User: The target is a bacterial CdiI immunity protein domain-containing protein: MTPVEIEDLRQFFGAYFHQDWCLDANEPDQIVQQYLSEGRSLKELTRLALLIEKYAELMDDDSALERALFSDLWCYYMPSADGLAAHAWLRHVASLLKATK
The starting binder is a nanobody: QVQLQESGGGLVQPGGSLRLSCAASGSTSNIVMMGWYRQDPGKGRELVALIFDNGKIIYAGSVKGRFTISRDNAKNTVYLEMSSLKPEDTAVYYCNAFLPVTENGMEEFWGQGTQVTVSS

The predicted pose of the binder on its target:
């Protein structure tokens, strides 16, 4: 992935799943709904969903992908703490972004 | 450079307790996250517990309520207090740490691992 593509992912994951994200929401889906409520264009949402899917394909191992979400994208949400595989969570987030009008 | 040394593993009966330690040495002032992963033979490493530099703690659901992570900043040491141990807790336990190395990069460090065996 290009540096620009990685920075766009950081602007989403690092800004919304920051170290205190639990103060903003009880569950990660509520954070995604907050992002969606902020007047995002369909083009912007589609691009982000495709970047998330592309990033998830870089690694096969769920534990390695979860650690990369933290180290590369500054994402403080750990899907495994909720019993979720990181690939499954990222696919879920991408699906939420693509389902919005 | 950071070096991580685990200790405290061993053989214990179901329902027993152990305390794992991970001593960090070297350039430890910039560690942003430390924690514990565990690995069964033939599987990937799975999350057990994490502690961040702001004091936030995360546990895997399978250990929540039984394990406690803590940090002693004076000794640069992270502890895992394990209680109500079960046979499924048997694994090699690895200490993990992340440090920033550049403006946009982080470096990951692992200890050598310590064996925990829960068996009657």
């Amino acid at each position: 992935m290009t540096p620009v593509e990685i920075e766009d992912l950081r602007q989403f994951f690092g800004a919304y799943f920051h170290q205190d994200w639990c103060l903003d929401a009880n569950e990660p889906d509520q954070i995604v709904q907050q992002y969606l409520s902020e007047g995002r264009s369909l083009k912007e949402l589609t691009r982000l969903a495709l970047l998330i899917e592309k990033y998830a394909e870089l690694m096969d191992d769920d534990s390695a992908l979860e650690r990369a979400l933290f180290s590369d994208l500054w994402c403080y949400y750990m899907p495994s703490a909720d019993g979720l595989a990181a690939h499954a969570w990222l696919r879920h987030v991408a699906s939420l972004l693509k389902a919005t009008k | 450079q950071v070096q991580l040394q685990e200790s405290g593993g061993g053989l214990v009966q179901p329902g027993g307790s152990l305390r794992l330690s991970c001593a960090a040495s070297g350039s430890t002032s910039n560690i942003v996250m430390m924690g514990w992963y565990r690995q069964d033979p033939g599987k990937g490493r799975e999350l057990v517990a994490l502690i961040f530099d702001n004091g936030k703690i995360i546990y895997a659901g399978s250990v929540k309520g039984r394990f406690t992570i803590s940090r002693d900043n004076a000794k640069n040491t992270v502890y895992l207090e394990m209680s109500s141990l079960k046979p499924e807790d048997t694994a090699v336990y690895y200490c993990n740490a992340f440090l920033p190395v550049t403006e946009n990069g982080m470096e990951e460090f692992w200890g050598q691992g310590t064996q925990v065996t829960v068996s009657s």
Where do they meet?

Expert: Numbering each chain sequentially, the site includes the target's helical Arg67, Phe70 and Ser71 and its loop residues Gln19, Trp74, Tyr76 and Met78. The nanobody approaches with its three CDR loops and some framework. All structures and binding outcomes here are computational estimates, and none has been measured.

User: Judge the P100R variant: does predicted binding drop?

Expert: No, it climbs. Neither proline nor arginine at this CDR3 position holds a steady target contact, so the contacts don't explain the gain. P100R is carried forward.

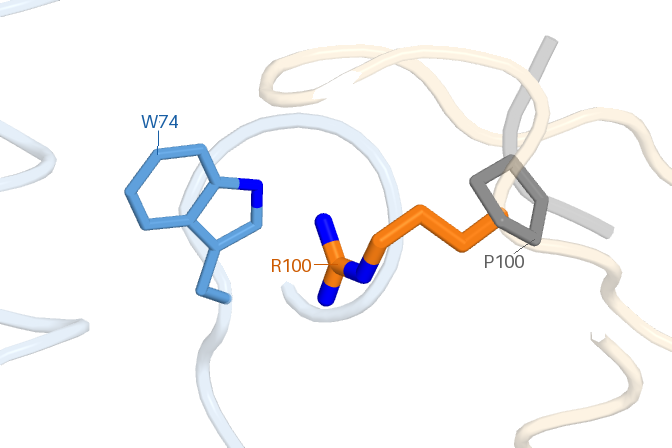
P100R near the target's Trp74, with the old side chain gray, the new one orange and target residues blue. The close-ups each come from a single predicted structure, whose polar contacts are dashed; a bond that most other predictions lack is treated as absent in the text.

User: How would you describe the impact of K56R on binding?

Expert: Negligible, the predictions suggest. In CDR2, lysine only grazes the target's Gln19, Trp21, Cys22 and Tyr76. Arginine rests against Cys22 and hydrogen-bonds to Tyr76's backbone, while the binder's Asn54 gains a bond to Gln19's backbone. These extras bring no clear benefit, so Lys56 stays.

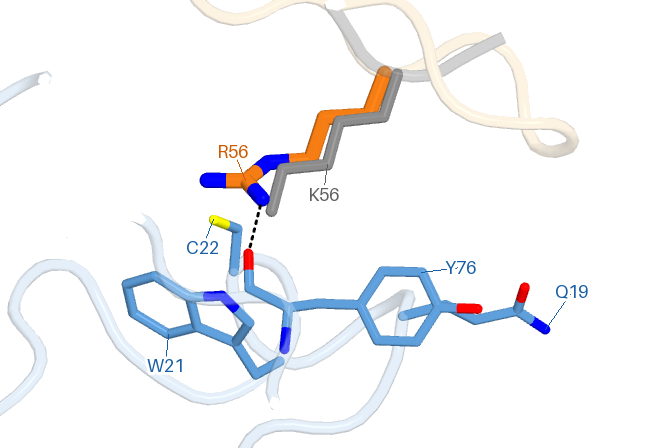
K56R with the target's Gln19, Trp21, Cys22 and Tyr76.

User: After T28V, I57P and L99K, does the nanobody bind more or less avidly?

Expert: More avidly, as modelled. These positions, in CDR1, CDR2 and CDR3 respectively, make no lasting target contact before or after. The effect may be indirect, perhaps through loop shape, and no single mutation can be credited. All three are kept.

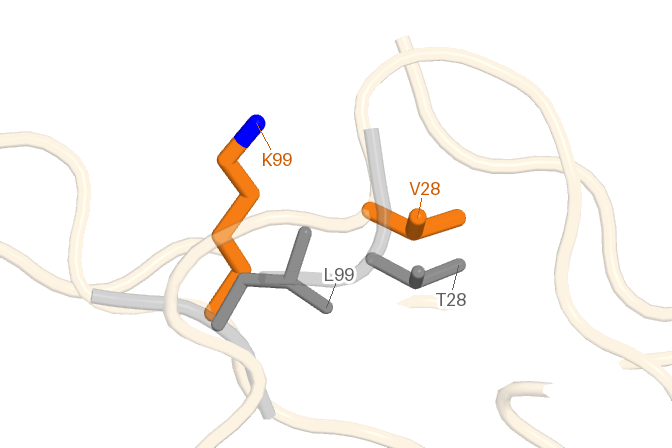
T28V and L99K, with no target residue close enough to draw.

User: My colleague thinks F98I binds more poorly than the best design so far. Is that true?

Expert: Yes, much more poorly, by prediction. Phe98 in CDR3 lies against the target's Arg67, Phe70 and Ser71. Isoleucine reaches only Phe70, which the binder's Met106 no longer touches. A broad, flat ring probably covers this helix face in a way a branched chain cannot.

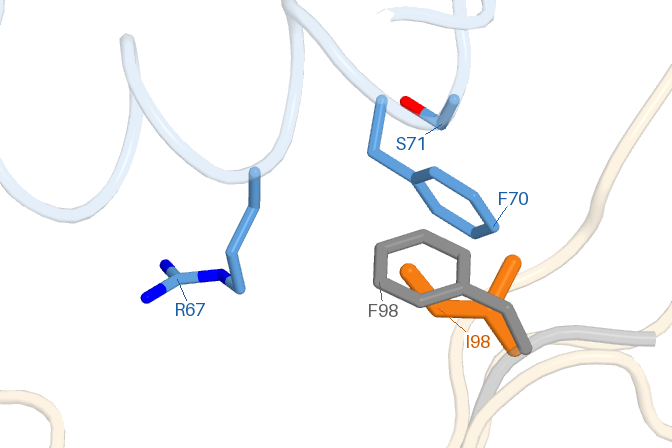
F98I with the target's Arg67, Phe70 and Ser71.

User: Does L50D weaken the interaction?

Expert: Yes, it is predicted to weaken it sharply. Leu50 in CDR2 sits against the target's Met78, which aspartate hardly reaches. The binder's Met33 picks up Met78, but its Phe52 loses that contact and its Asn54 stops packing against the target's Gln19. A short, charged side chain likely suits this greasy patch poorly.

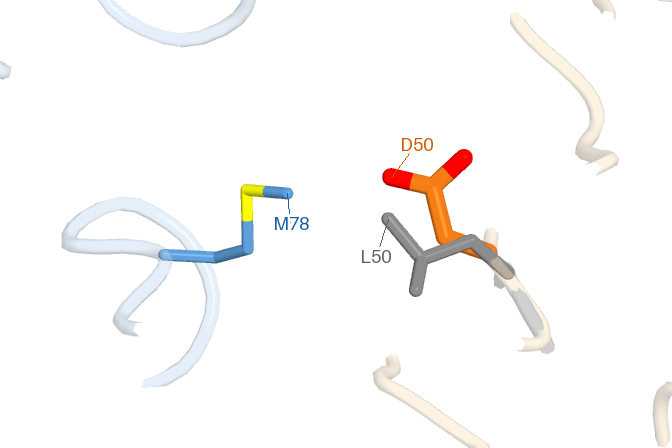
L50D with the target's Met78.

User: Judge F98L: does binding drop?

Expert: Yes, predicted binding drops steeply. Phenylalanine spans the target's Arg67, Phe70 and Ser71, whereas leucine yields no reliable complex to inspect. Hydrophobicity alone seems insufficient here.

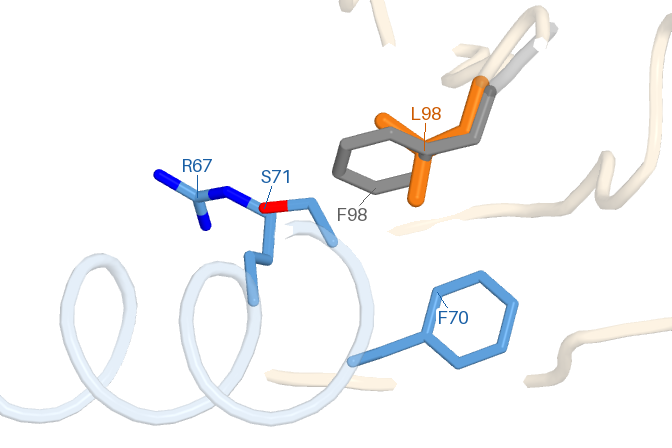
F98L with the target's Arg67, Phe70 and Ser71.

User: What is the impact of F52L, N54D and F98W together?

Expert: Strongly negative, in the predictions. In CDR2, Leu52 keeps the target's Tyr76 and gains Gln19, but gives up Phe70 and Met78. Asp54 still hydrogen-bonds to Gln19, yet brings a negative charge near the target's Asp20. Trp98 holds Phe70 and Ser71 but loses Arg67. A new salt bridge from the binder's Lys56 to Asp20 evidently cannot compensate, though the blame can't be divided.

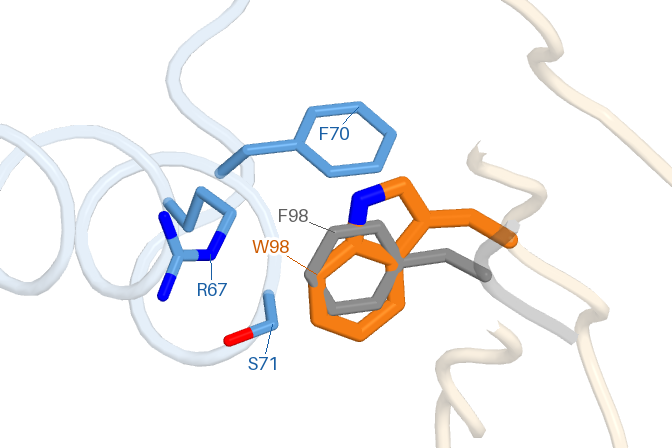
F98W with the target's Arg67, Phe70 and Ser71.

User: After F98E, is binding more or less avid?

Expert: Far less avid, it is predicted. Glutamate could in principle pair with the target's Arg67, but no dependable binding arrangement emerges. Charge is apparently no substitute for the ring's packing against Arg67, Phe70 and Ser71.

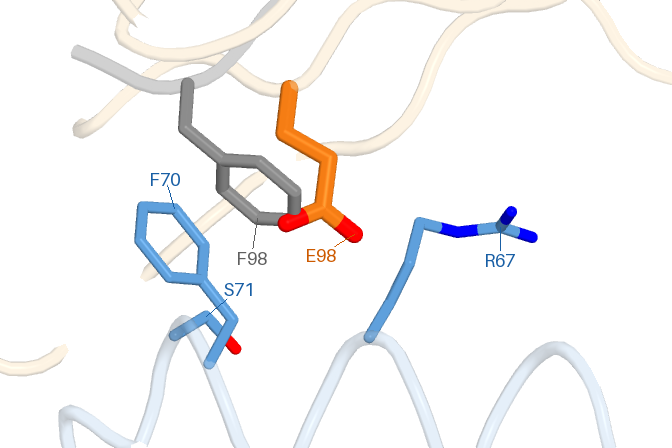
F98E with the target's Arg67, Phe70 and Ser71.

User: My colleague expects M34T, N104L and G105E to bind more poorly than the best design so far. Do they?

Expert: No, the variant is predicted to bind more strongly. Like the asparagine before it, Leu104 in CDR3 lies against the target's Trp74, and its backbone now hydrogen-bonds to the target's Arg10. Leucine may suit that aromatic surface better. Positions 34 in CDR1 and 105 in CDR3 have no steady contact either way, but could still contribute. All three are carried forward.

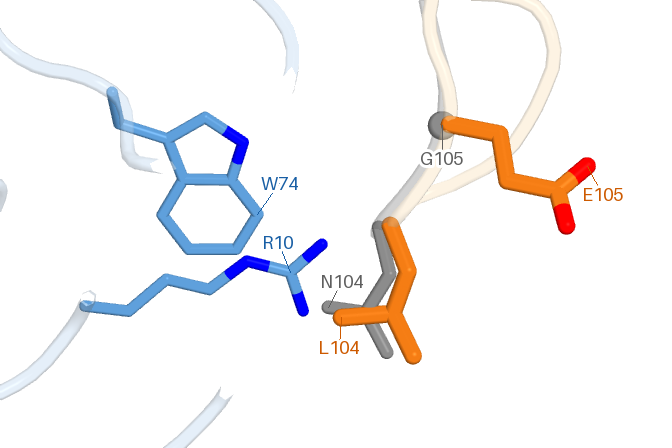
N104L and G105E with the target's Arg10 and Trp74.

User: Do N54Y, I58D and F98W weaken the interaction?

Expert: Yes, severely, according to the predictions. They replace the residues that meet the target's Gln19, its Met78 and its helix around Phe70, respectively. No trustworthy complex results, so their separate effects are unknown.

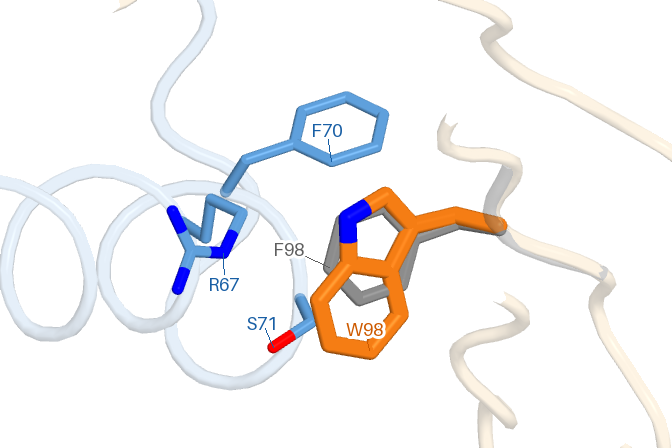
F98W, with the variant laid onto the earlier design's pose, beside the target's Arg67, Phe70 and Ser71.

User: Judge D53P, F98Q and R100K: does binding drop?

Expert: Yes, computed binding falls a long way. Proline removes CDR2 Asp53's hydrogen bond to the target's Gln19, and Gln98 keeps none of the ring's contacts. The nanobody shifts, and Lys100, where arginine brushed the target's Trp74, now meets its Val4 and forms a salt bridge with its Asp8. That new pairing apparently doesn't repay the losses.

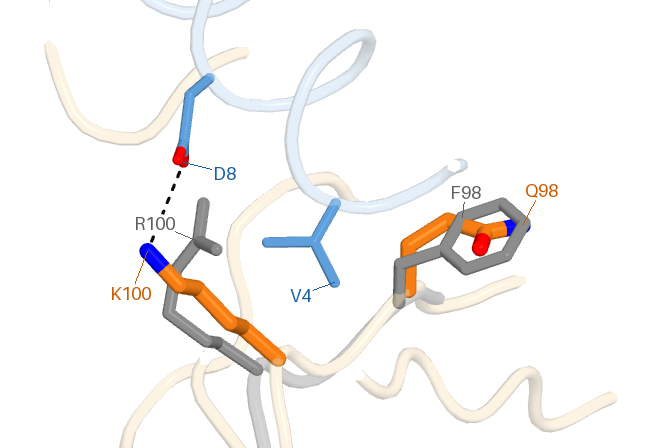
F98Q and R100K, with the old binder laid onto the new pose, beside the target's Val4 and Asp8.

User: How would you describe the impact of I58V, E103S and E105K?

Expert: Negligible, as computed. Valine in CDR2 preserves isoleucine's contact with the target's Met78. In CDR3, position 103 still only skims the target's Trp74, and 105 has no steady partner with either charge. The binder's Leu104 loses its bond to the target's Arg10, suggesting that bond is dispensable. The best design so far stands.

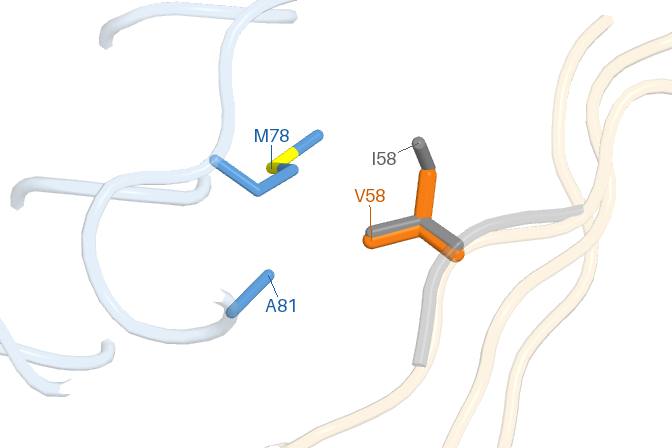
I58V with the target's Met78 and Ala81.

User: After F98V, does it bind more or less avidly?

Expert: Less avidly, the predictions say. Valine keeps the target's Phe70 but loses Arg67 and Ser71, and the binder's Met106 also lets go of Phe70. This again points to the missing ring, though the contacts don't explain why valine costs less than isoleucine.

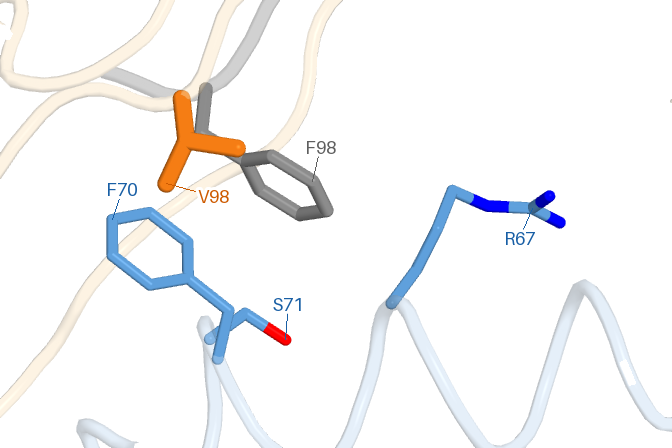
F98V with the target's Arg67, Phe70 and Ser71.

User: Is my colleague right that L50R, Y59F and R100K bind more poorly than the best design so far?

Expert: Yes, predicted binding is far poorer. Arg50 still touches the target's Met78, but the binder's Phe52 no longer does. Position 59 in CDR2 grazes the target's Ala81 as before, and position 100 loses its faint touch on Trp74. A charge beside Met78 is a plausible cause, though it isn't isolated here.

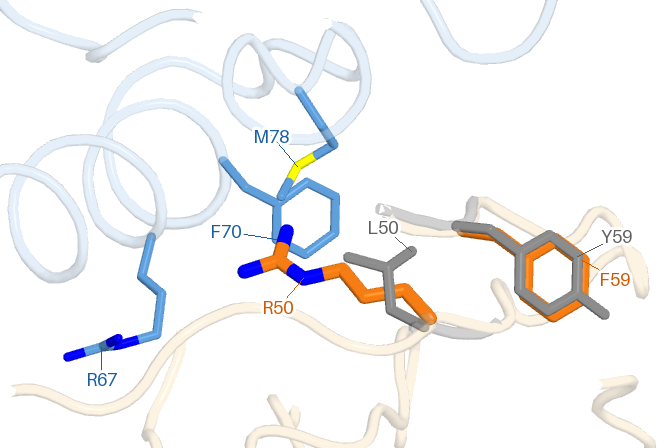
L50R and Y59F with the target's Arg67, Phe70 and Met78.

User: Do L50P, F52L and R100T weaken the interaction?

Expert: Yes, the modelled interaction weakens. Pro50 retains the target's Met78 and the binder's Met33 joins it, but Leu52 keeps only Tyr76, dropping Phe70 and Met78. Thr100 has no steady contact, and the bond to the target's Arg10 disappears. Losing the ring that bridges three target residues may be part of the cost.

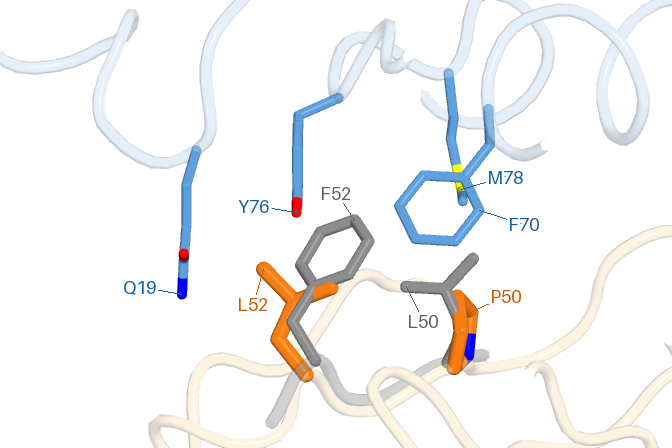
F52L and L50P with the target's Gln19, Phe70, Tyr76 and Met78.

User: Judge L50F, F98Y and R100Q: does binding drop?

Expert: Yes, the predicted drop is large. Tyr98 keeps all three helix contacts, while Gln100 has no steady partner. Phe50 meets the target's Met78, as does the binder's Met33, but its Phe52 and Ile58 lose that contact. The bulkier ring may crowd them out, although tyrosine's hydroxyl or the loss of Arg100 could also matter.

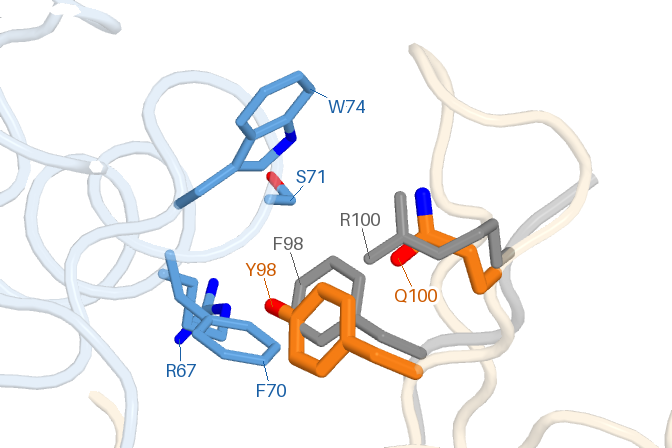
F98Y and R100Q with the target's Arg67, Phe70, Ser71 and Trp74.

User: What is the impact of R100Y, L104Y and E108P?

Expert: Very negative, by prediction, with no credible complex. Two tyrosines replace CDR3 residues beside the target's Trp74, and proline removes the glutamate that forms a salt bridge with the target's Arg67. Crowding, the lost charge pair or a distorted loop could each contribute.

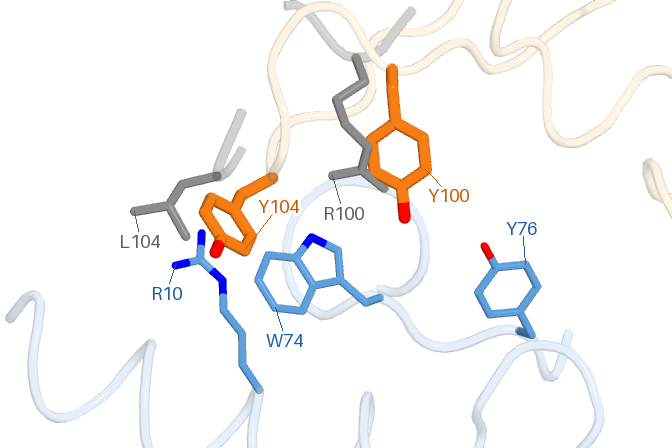
L104Y and R100Y with the target's Arg10, Trp74 and Tyr76.

User: After D53S, F98L and R100Q, is binding more or less avid?

Expert: Much less avid, as modelled, again with no reliable complex. The original residues bond to the target's Gln19, cover its helix and brush its Trp74, respectively. F98L alone does similar damage, so little can be inferred about the other two.

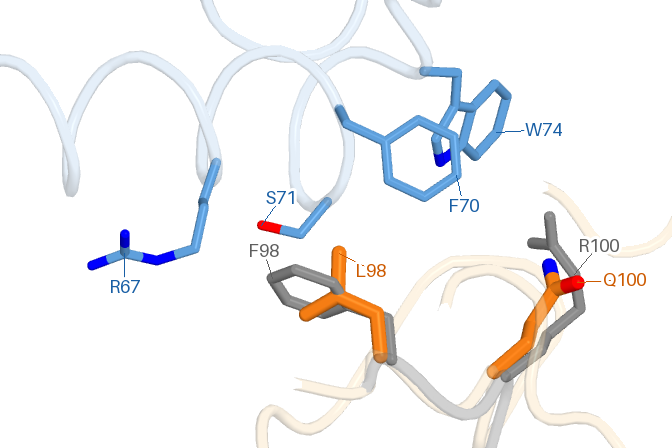
F98L and R100Q with the target's Arg67, Phe70, Ser71 and Trp74.

User: Which design is best overall?

Expert: The one carrying T28V, M34T, I57P, L99K, P100R, N104L and G105E, which is predicted to bind far better than the start: QVQLQESGGGLVQPGGSLRLSCAASGSVSNIVMTGWYRQDPGKGRELVALIFDNGKPIYAGSVKGRFTISRDNAKNTVYLEMSSLKPEDTAVYYCNAFKRVTELEMEEFWGQGTQVTVSS

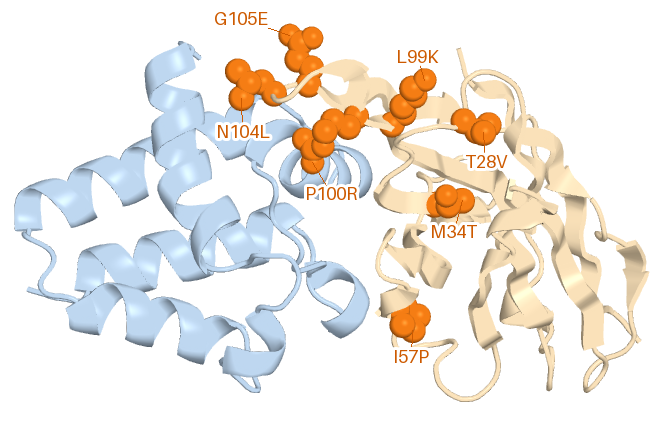
The final complex, with the target pale blue, the binder pale orange and side chains that differ from the start as orange spheres.

User: What does this target want from a binder?

Expert: The predictions favor phenylalanine at binder position 98, covering the target's Arg67, Phe70 and Ser71. Around the target's Met78, they favor leucine at binder position 50, phenylalanine at 52 and isoleucine or valine at 58. The best design also pairs its Asp53 and Asn54 with the target's Gln19, its Glu108 with Arg67 and its Leu104 with Trp74, though none of these is tested alone. Its Val32, Met33, Tyr37, Met106 and Trp110 add packing on the helix.

The predicted gains come from loop positions outside this core, most without steady contacts. Avoid aliphatic or charged replacements at 98 and charge against the target's Met78, and don't assume that an extra hydrogen bond or salt bridge makes up for lost packing.